# Substitutions in an antibody Fv against a mycobacterial DUF4926 protein

The surface this antibody covers combines exposed strands bearing glutamate, threonine and leucine side chains, a tyrosine on a helix, and neighbouring loops. It belongs to a DUF4926 domain-containing protein from an unclassified Mycobacterium. Every structure and binding effect described here is computed, and none is measured.

Target sequence: MTKGTGLRPQEFDVVQLLRPLPEHDLPAGARGTVVMEYTKYPRQNGRPAYEVEFSDADGVTLALVTLVEDDVDVVWRPVEEK

Starting Fv: VH: QVQLQESGPGLVAPSQSLSITCTVSGFSLTIYSVNWVRQPPGKGLEWLGMIQSDGSTSYNSALKSRLSISKDNSKSQVFLKMNSLHTDDTARYYCARLKSNYFDYWGQGTTVTVSS VL: DIVLTQSPASLSASVGETVTITCRASGNIGKNLAWYQQKQGKSPQLLVYYISKLADGVPSRFSGSGSGTQYSLKINSLQPDDFGSYYCQHKYGFTTTFGGGTKLEIK

Here is the predicted structure of the unmutated complex.
């Protein structure tokens, strides 16, 4: 799967997986929501990390997975409200 | 059937290095991350570090200068090395499989005593 | 770094009693809290994950709860096999911390 938007993920974005996560039974293209950014905790190569929640159609959490920017592509970003 | 088994030296002198091997079966190291946890006698669990499926590592910040984690995917082995041992490093050492953000399978652990 | 503080450090109870063990986090940890049981001389075993989900084979008399920074493990109708040590755990990004543990002893 190729990266589509190039946007850096942020909290509450909807993202899709660019690779499968077989340990979680999640295919490439599976959609999840960014629930936390780990941007103030540098990775080994300085890349930020994100906590992503994957849910089934009923909203039940299937997995909470720590992913790096290269693992996901932003597919929807909520509109900011005041 | 998922299994992890630690193998270590038993007794090591202070200032020497510790090497422990975690041999895994029933899952692939190219898919799952493996973590190291230790427990001094009569005390709690202390996380040491992790090696991820892609080979990247992270360490307990208090111990990072003395720790090294590596693996051989083809042998299904994960290695822990700790330098400059103190008697306080006496503990039972475990390897554990990470699933999501929790450890679903643990090895039996191996006891390492640091003493002259 | 997130610090997990368990209380009590030790506790004595009789078979059939209900006990509650607490874990306090130094910051918001979301759903990433797990509990482990360790019987004397054995490895830890996963008991609860995502705050309240029971691992396979764990009896329903165990329950987890909490949100924000306060979390609890409740054990209803204690059985002899429940005595041992309990640890909470959190993974924050790529690092992990454990609580200090709670030793549950037979009275």
């Amino acid at each position: 799967m190729t990266k589509g938007t190039g946007l850096r993920p942020q909290e509450f974005d909807v993202v899709q997986l660019l690779r499968p996560l077989p340990e979680h039974d999640l295919p490439a293209g599976a959609r999840g929501t960014v629930v936390m950014e780990y941007t103030k905790y540098p990775r080994q190569n300085g890349r930020p990390a994100y906590e992503v929640e994957f849910s089934d159609a009923d909203g039940v959490t299937l997995a909470l997975v720590t992913l790096v920017e290269d693992d996901v592509d932003v597919v929807w970003r909520p509109v900011e409200e005041k | 059937q998922v299994q992890l088994q630690e193998s270590g030296p038993g007794l090591v002198a202070p200032s020497q290095s510790l090497s422990i091997t975690c041999t895994v079966s029933g899952f692939s190291l190219t898919i799952y991350s493996v973590n190291w946890v230790r427990q001094p006698p009569g005390k709690g669990l202390e996380w040491l570090g992790m090696i991820q499926s892609d080979g990247s590592t992270s360490y307990n910040s208090a111990l990072k200068s003395r720790l090294s984690i590596s693996k051989d995917n083809s042998k299904s082995q994960v290695f822990l090395k700790m330098n400059s041992l103190h008697t306080d490093d006496t503990a039972r050492y475990y390897c554990a499989r990470l699933k999501s953000n929790y450890f679903d399978y643990w090895g039996q652990g191996t006891t390492v005593t640091v003493s002259s | 770094d997130i610090v997990l503080t368990q209380s009590p450090a030790s506790l004595s109870a009789s078979v059939g009693e209900t006990v509650t063990i607490t874990c306090r986090a130094s910051g918001n940890i979301g759903k990433n809290l797990a509990w482990y049981q360790q019987k004397q001389g054995k490895s830890p075993q996963l008991l609860v994950y995502y705050i309240s989900k029971l691992a396979d084979g764990v009896p329903s008399r165990f329950s987890g709860s909490g949100s924000g920074t306060q979390y609890s493990l409740k054990i209803n109708s204690l059985q002899p096999d429940d005595f041992g040590s309990y640890y909470c755990q959190h993974k924050y990004g790529f690092t992990t911390t454990f609580g200090g543990g709670t030793k549950l002893e037979i009275k």

Binder residues are marked HC (heavy chain) or LC (light chain), and unmarked residues belong to the target. Numbering runs sequentially along each chain, without an antibody scheme. Each step makes one substitution in the incumbent, the best design so far, and is judged against it.

## Step 1. HC Asn101Gln

Is predicted binding to the target enhanced by HC Asn101Gln? No, it is greatly diminished, and the starting design remains the incumbent.

In CDR-H3, HC Asn101 hydrogen-bonds to Glu51, Thr66 and the backbone of Leu64. The glutamine variant yields no reliable model of the complex, so its contacts are unknown. Glutamine offers the same amide on a longer arm, which probably overshoots these closely spaced partners.

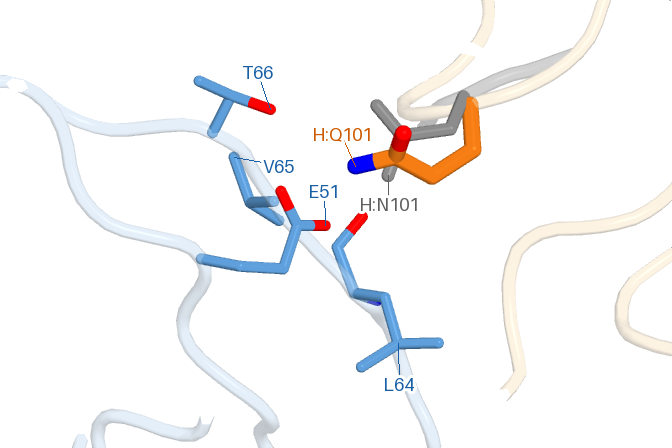
HC Asn101Gln overlaid on the incumbent's pose near Glu51, Leu64 and Thr66, with the old side chain gray, the new one orange and target residues blue. The close-ups each come from a single predicted structure, whose polar contacts are dashed; the text follows the consensus of the predictions, so the two can differ.

## Step 2. HC Ser56Trp

Does HC Ser56Trp do anything to binding at all? Yes, it is predicted to strengthen it, and the variant becomes the incumbent.

HC Ser56, in CDR-H2, only grazes Arg43 and Gln44, whereas tryptophan rests against Arg43. A broad indole ring suits arginine's flat, charged end and its aliphatic stem, so the gain may come from reaching a loop that serine leaves largely unused.

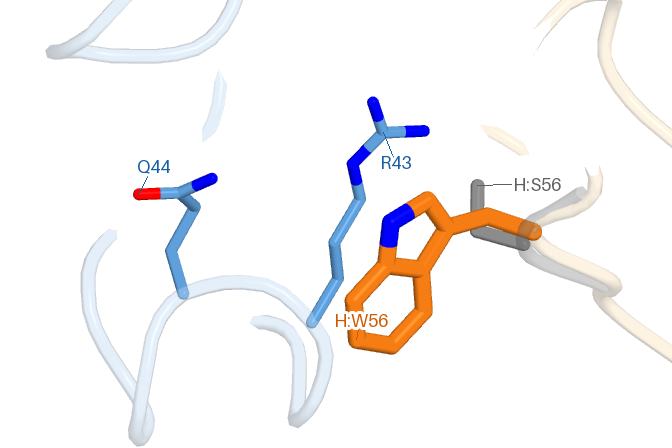
HC Ser56Trp beside Arg43 and Gln44.

## Step 3. HC Trp56Glu

Is HC Trp56Glu a gain-of-affinity substitution? No, predicted affinity is about the same, and the incumbent keeps its tryptophan.

The packing against Arg43 gives way to a hydrogen bond from glutamate to Asn45. One contact seems to compensate for the other, suggesting that this loop can be engaged through either packing or polar chemistry.

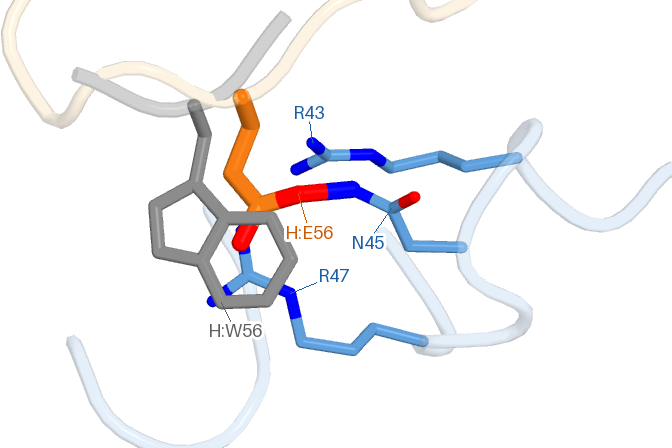
HC Trp56Glu with Arg43, Asn45 and Arg47.

## Step 4. LC Gly93Tyr

After LC Gly93Tyr, does the binder bind the target more or less avidly? Less avidly, the prediction says, so glycine stays.

LC Gly93, in CDR-L3, makes only glancing contact with Tyr38, Tyr41 and Thr66. Tyrosine packs against these and Ala49 and hydrogen-bonds to the backbone of Tyr41 and Arg43, while HC Lys99 gains a salt bridge to Asp25. However, hydrogen bonds from LC Asn32 to Glu51 and from LC Lys91 to Thr66 disappear, as does LC Phe94's contact with Ala49. The ring apparently finds room at its neighbours' expense.

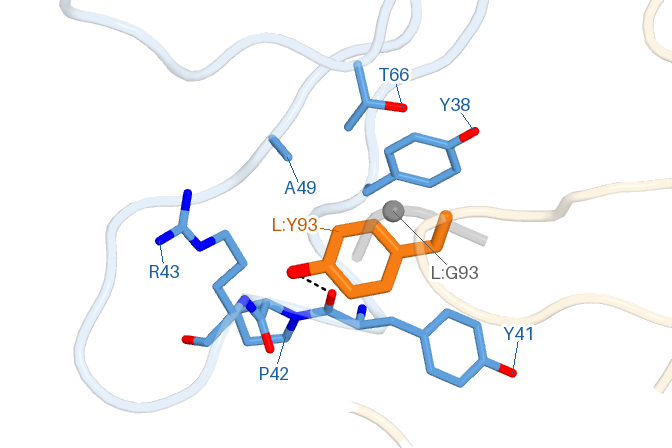
LC Gly93Tyr among Tyr38, Tyr41, Arg43, Ala49 and Thr66.

## Step 5. LC Asn32Ile

Does the LC Asn32Ile variant show enhanced binding? Yes, the computed binding is enhanced, and this becomes the incumbent, with HC Trp56 retained.

LC Asn32, in CDR-L1, hydrogen-bonds to Glu51, and isoleucine packs against that same residue instead. Glutamate has a nonpolar stem as well as a charged tip. With HC Asn101 already supplying a polar partner, a compact hydrophobic neighbour may be worth more than another amide.

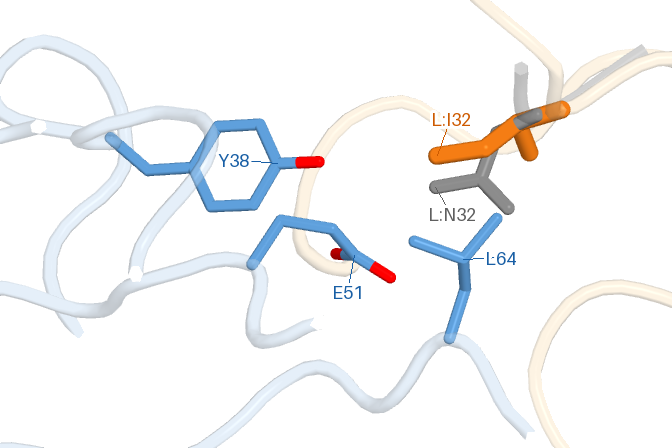
LC Asn32Ile near Tyr38, Glu51 and Leu64.

## Step 6. HC Trp56Tyr

Does HC Trp56Tyr make any difference to binding? Yes, it weakens predicted binding sharply, and tryptophan stays.

In the incumbent, HC Trp56 lies against Arg43 and Gln44. With tyrosine, no dependable binding arrangement emerges. The contacts do not explain this, since the far less similar glutamate is tolerated. Aromatic character alone is evidently no guide here.

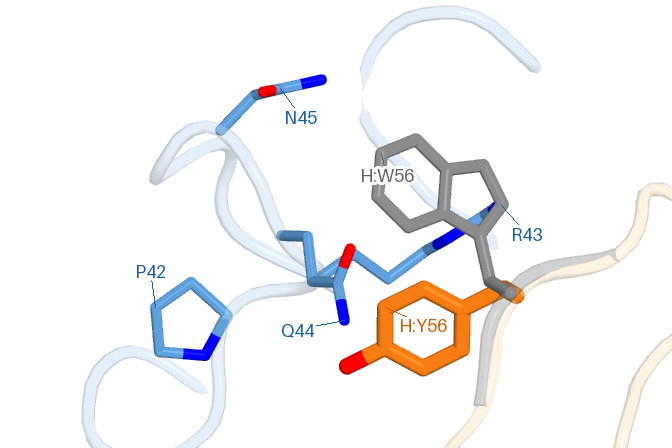
HC Trp56Tyr overlaid on the incumbent's pose beside Arg43, Gln44 and Asn45.

## Step 7. LC Phe94Tyr

Is LC Phe94Tyr a gain-of-affinity substitution? No, it greatly reduces predicted affinity and is set aside.

LC Phe94, in CDR-L3, nestles against Arg43, Ala49 and Thr66. The tyrosine variant cannot be placed on the target with confidence. Its only addition is a hydroxyl, which may lack either room or a hydrogen-bonding partner in a site fitted to a nonpolar ring.

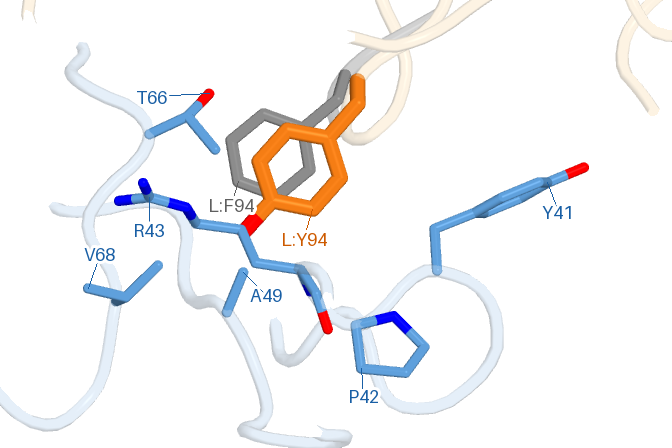
LC Phe94Tyr overlaid on the incumbent's pose near Arg43, Ala49, Thr66 and Val68.

## Step 8. LC Gly93Ile

With LC Gly93Ile, is the target bound more or less avidly? Less avidly in the model, so the incumbent stands.

Glycine just brushes Tyr38 and Thr66, while isoleucine packs against Tyr38 and Tyr41. HC Gln52 gains a hydrogen bond to Arg43, and LC Phe94 reaches Tyr41 and Pro42. In exchange, HC Asn101 loses its bond to Glu51, LC Lys91 its bond to Thr66, and LC Tyr92 its packing on Tyr41. Added bulk again seems to disturb established contacts.

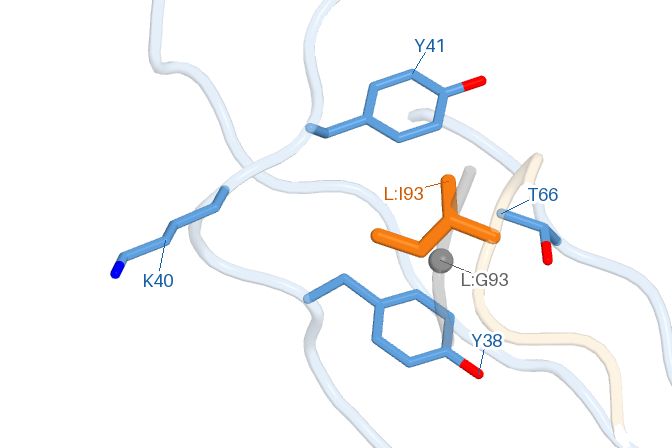
LC Gly93Ile with Tyr38, Tyr41 and Thr66.

## Step 9. LC Gly93Val

Is binding enhanced by the LC Gly93Val variant? No, it is predicted to be diminished, and glycine is kept.

Valine also replaces glycine's light touch with packing on Tyr38 and Tyr41. HC Gln52 bonds to Arg43 and LC Phe94 meets Tyr41, but LC Lys31 leaves Leu64 and LC Phe94 leaves Ala49. The bond from LC Lys91 to Thr66 is lost, as it is with tyrosine and isoleucine. Even a modest side chain appears to crowd this loop or restrict its backbone.

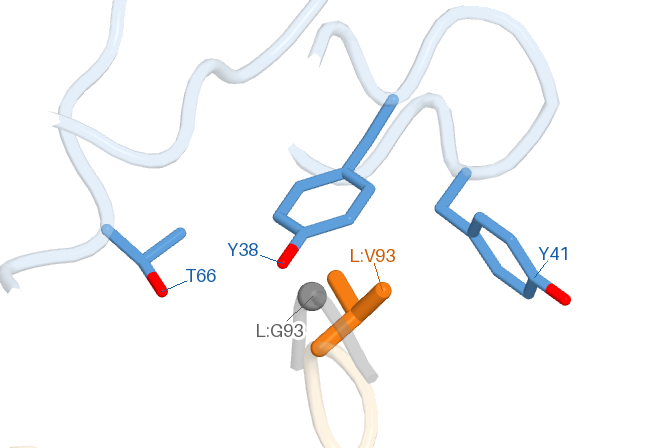
LC Gly93Val with Tyr38, Tyr41 and Thr66.

## Step 10. LC Tyr92Phe

Does LC Tyr92Phe affect binding at all? Yes, it strengthens modelled binding, and it joins HC Trp56 and LC Ile32 in the new incumbent.

LC Tyr92, in CDR-L3, packs against Met36, Tyr38 and Tyr41. Phenylalanine keeps both tyrosine contacts, trades Met36 for Gln44, and hydrogen-bonds to Gln44 through its own backbone. LC Phe94 parts from Arg43, and in this model both it and HC Trp56 lie against Arg47. Removing the hydroxyl may let the ring and the target's loop settle together more favorably.

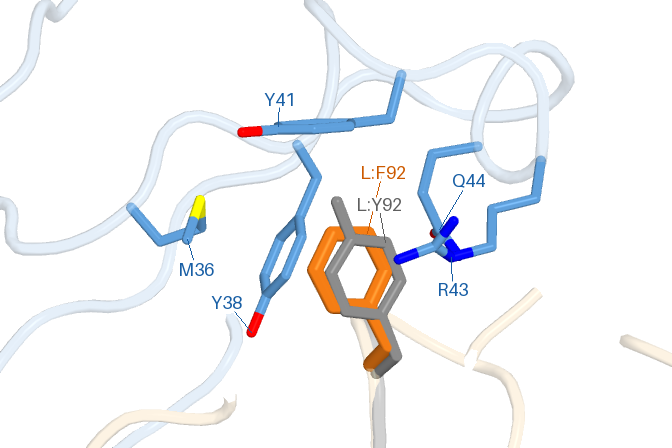
LC Tyr92Phe among Met36, Tyr38, Tyr41 and Gln44.

## Step 11. HC Ser100Arg

Does HC Ser100Arg bring a gain in affinity? No, computed affinity falls steeply, and serine remains.

HC Ser100, in CDR-H3, hydrogen-bonds to the backbone of Leu64. Arginine gives this up for a salt bridge to Asp25, a hydrogen bond to the backbone of Leu62, and a backbone-to-backbone bond with Glu23. HC Lys99 also pairs with Asp25, and LC Ile32 touches Leu64. These additions look attractive, but the short serine link to the strand may matter more than exposed charge pairs, which compete with water.

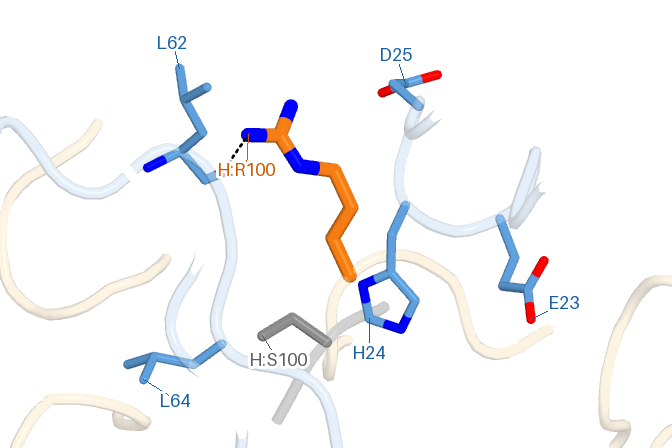
HC Ser100Arg with Glu23, Asp25, Leu62 and Leu64.

## Step 12. LC Ile32Tyr

After LC Ile32Tyr, does the binder hold the target more or less avidly? Far less avidly, by prediction, so isoleucine is retained.

LC Ile32 sits against Glu51, but the tyrosine variant gives no trustworthy complex to inspect. Asparagine and isoleucine both fit here, so the long, rigid ring is plausibly too large for the space.

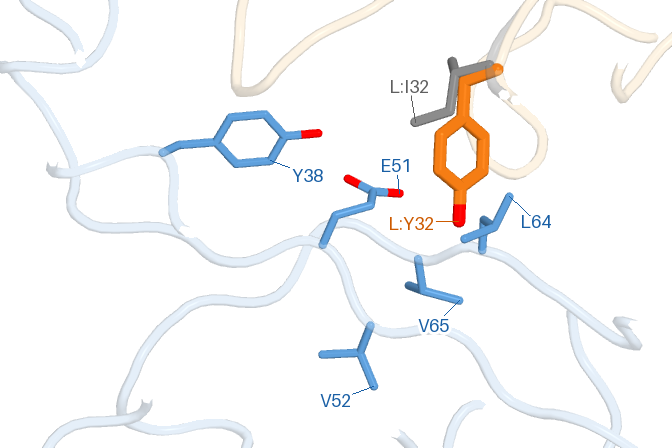
LC Ile32Tyr overlaid on the incumbent's pose near Tyr38, Glu51 and Leu64.

## Step 13. LC Phe94Leu

Is binding to the target enhanced by LC Phe94Leu? No, predicted binding is much diminished, and the incumbent is unchanged.

Phenylalanine packs against Arg47, Ala49 and Thr66, whereas leucine scarcely reaches Thr66. The hydrogen bonds from HC Ser100 to the Leu64 backbone and from HC Asn101 to Thr66 also vanish. Together with the tyrosine result, this suggests a site that needs phenylalanine's particular size and shape, and whose filling helps seat CDR-H3.

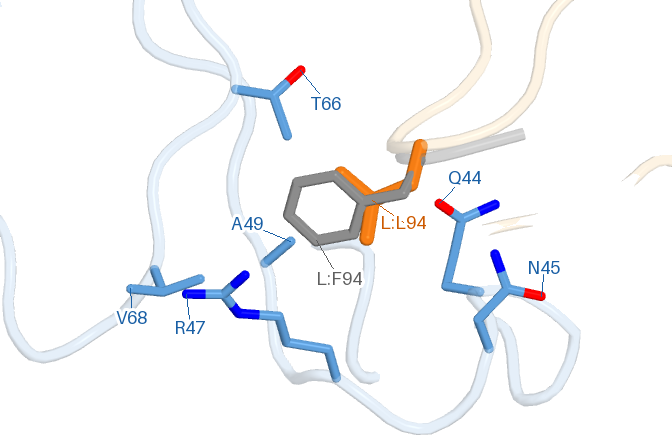
LC Phe94Leu near Arg47, Ala49 and Thr66.

## Step 14. LC Lys31Gln

Does LC Lys31Gln do anything to binding? Not really: it is predicted to be neutral, and the incumbent keeps lysine.

LC Lys31, in CDR-L1, forms a salt bridge with Glu53, hydrogen-bonds to Thr61 and packs against Leu64. Glutamine preserves only the Leu64 contact. The polar links therefore seem to add little net benefit, perhaps because water serves those groups about as well.

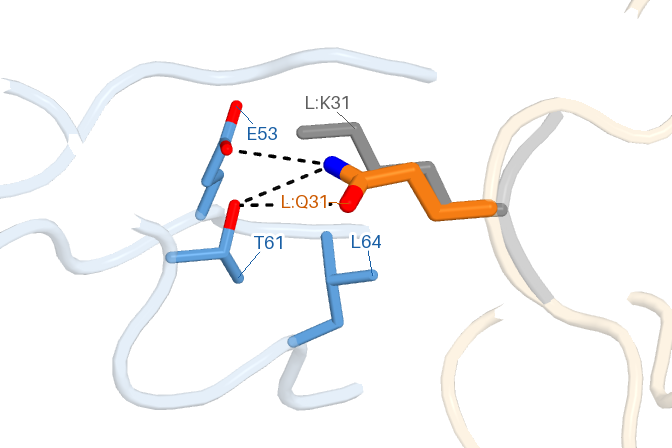
LC Lys31Gln with Glu53, Thr61 and Leu64.

## Step 15. LC Gly93Gln

Is LC Gly93Gln a gain-of-affinity substitution? No, it reduces modelled affinity by a wide margin and is not adopted.

In the incumbent, the backbone of LC Gly93 hydrogen-bonds to Tyr38. Glutamine instead packs against Tyr38 and Tyr41 and bonds to the backbone of Lys40. The binder shifts on the target, and HC Gln52, HC Asp54 and HC Trp56 all switch from Arg47 to Arg43. A flexible, polar side chain seems to disturb the surrounding fit too, which points to a need for glycine's smallness or backbone freedom.

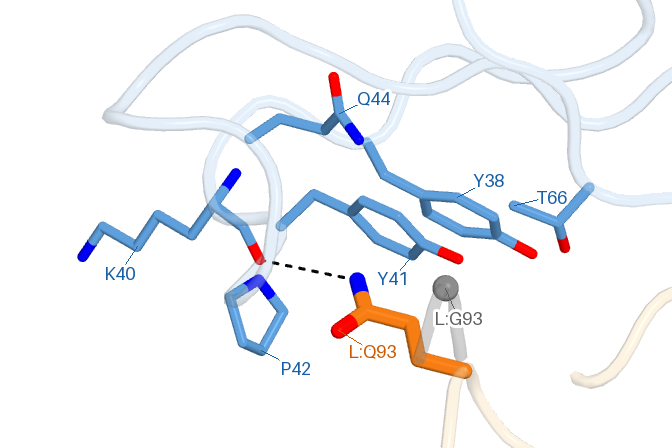
LC Gly93Gln with Tyr38, Lys40 and Tyr41.

## The resulting design

The best design overall carries HC Ser56Trp, LC Asn32Ile and LC Tyr92Phe. It is predicted to bind far better than the starting Fv, and its interface is modelled with confidence.

Final Fv: VH: QVQLQESGPGLVAPSQSLSITCTVSGFSLTIYSVNWVRQPPGKGLEWLGMIQSDGWTSYNSALKSRLSISKDNSKSQVFLKMNSLHTDDTARYYCARLKSNYFDYWGQGTTVTVSS VL: DIVLTQSPASLSASVGETVTITCRASGNIGKILAWYQQKQGKSPQLLVYYISKLADGVPSRFSGSGSGTQYSLKINSLQPDDFGSYYCQHKFGFTTTFGGGTKLEIK

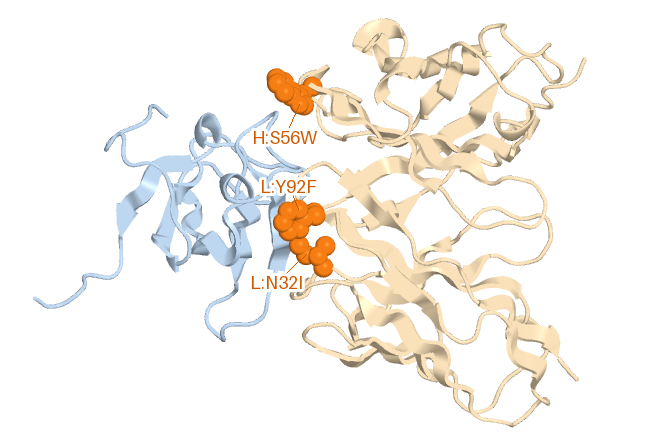
The whole final complex, with the target pale blue, the binder pale orange and side chains that differ from the start shown as orange spheres.

## What this target wants

On the strands, the predictions favor short polar side chains in CDR-H3: HC Ser100 for the Leu64 backbone, and HC Asn101 for that backbone, Glu51 and Thr66. Beside Glu51 they favor a compact hydrophobic residue, LC Ile32. LC Tyr50, LC Lys53 and LC Lys91 also engage the strands, and HC Ile31 and HC Tyr32 cover Glu23, but these positions are untested. The charge of LC Lys31 appears dispensable.

In CDR-L3 they favor phenylalanine at LC 92 against Tyr38, Tyr41 and Gln44, glycine at LC 93, and phenylalanine at LC 94 against Arg47, Ala49 and Thr66. Facing the loop from Arg43 to Arg47, they favor tryptophan at HC 56, with glutamate doing about as well where it is tried.

They argue against longer side chains at HC 100 and HC 101, tyrosine at HC 56, LC 32 or LC 94, leucine at LC 94, and every replacement tried for LC Gly93. Throughout, new contacts tend to be a poor bargain when they cost hydrogen bonds from CDR-H3 or CDR-L3 to the strands.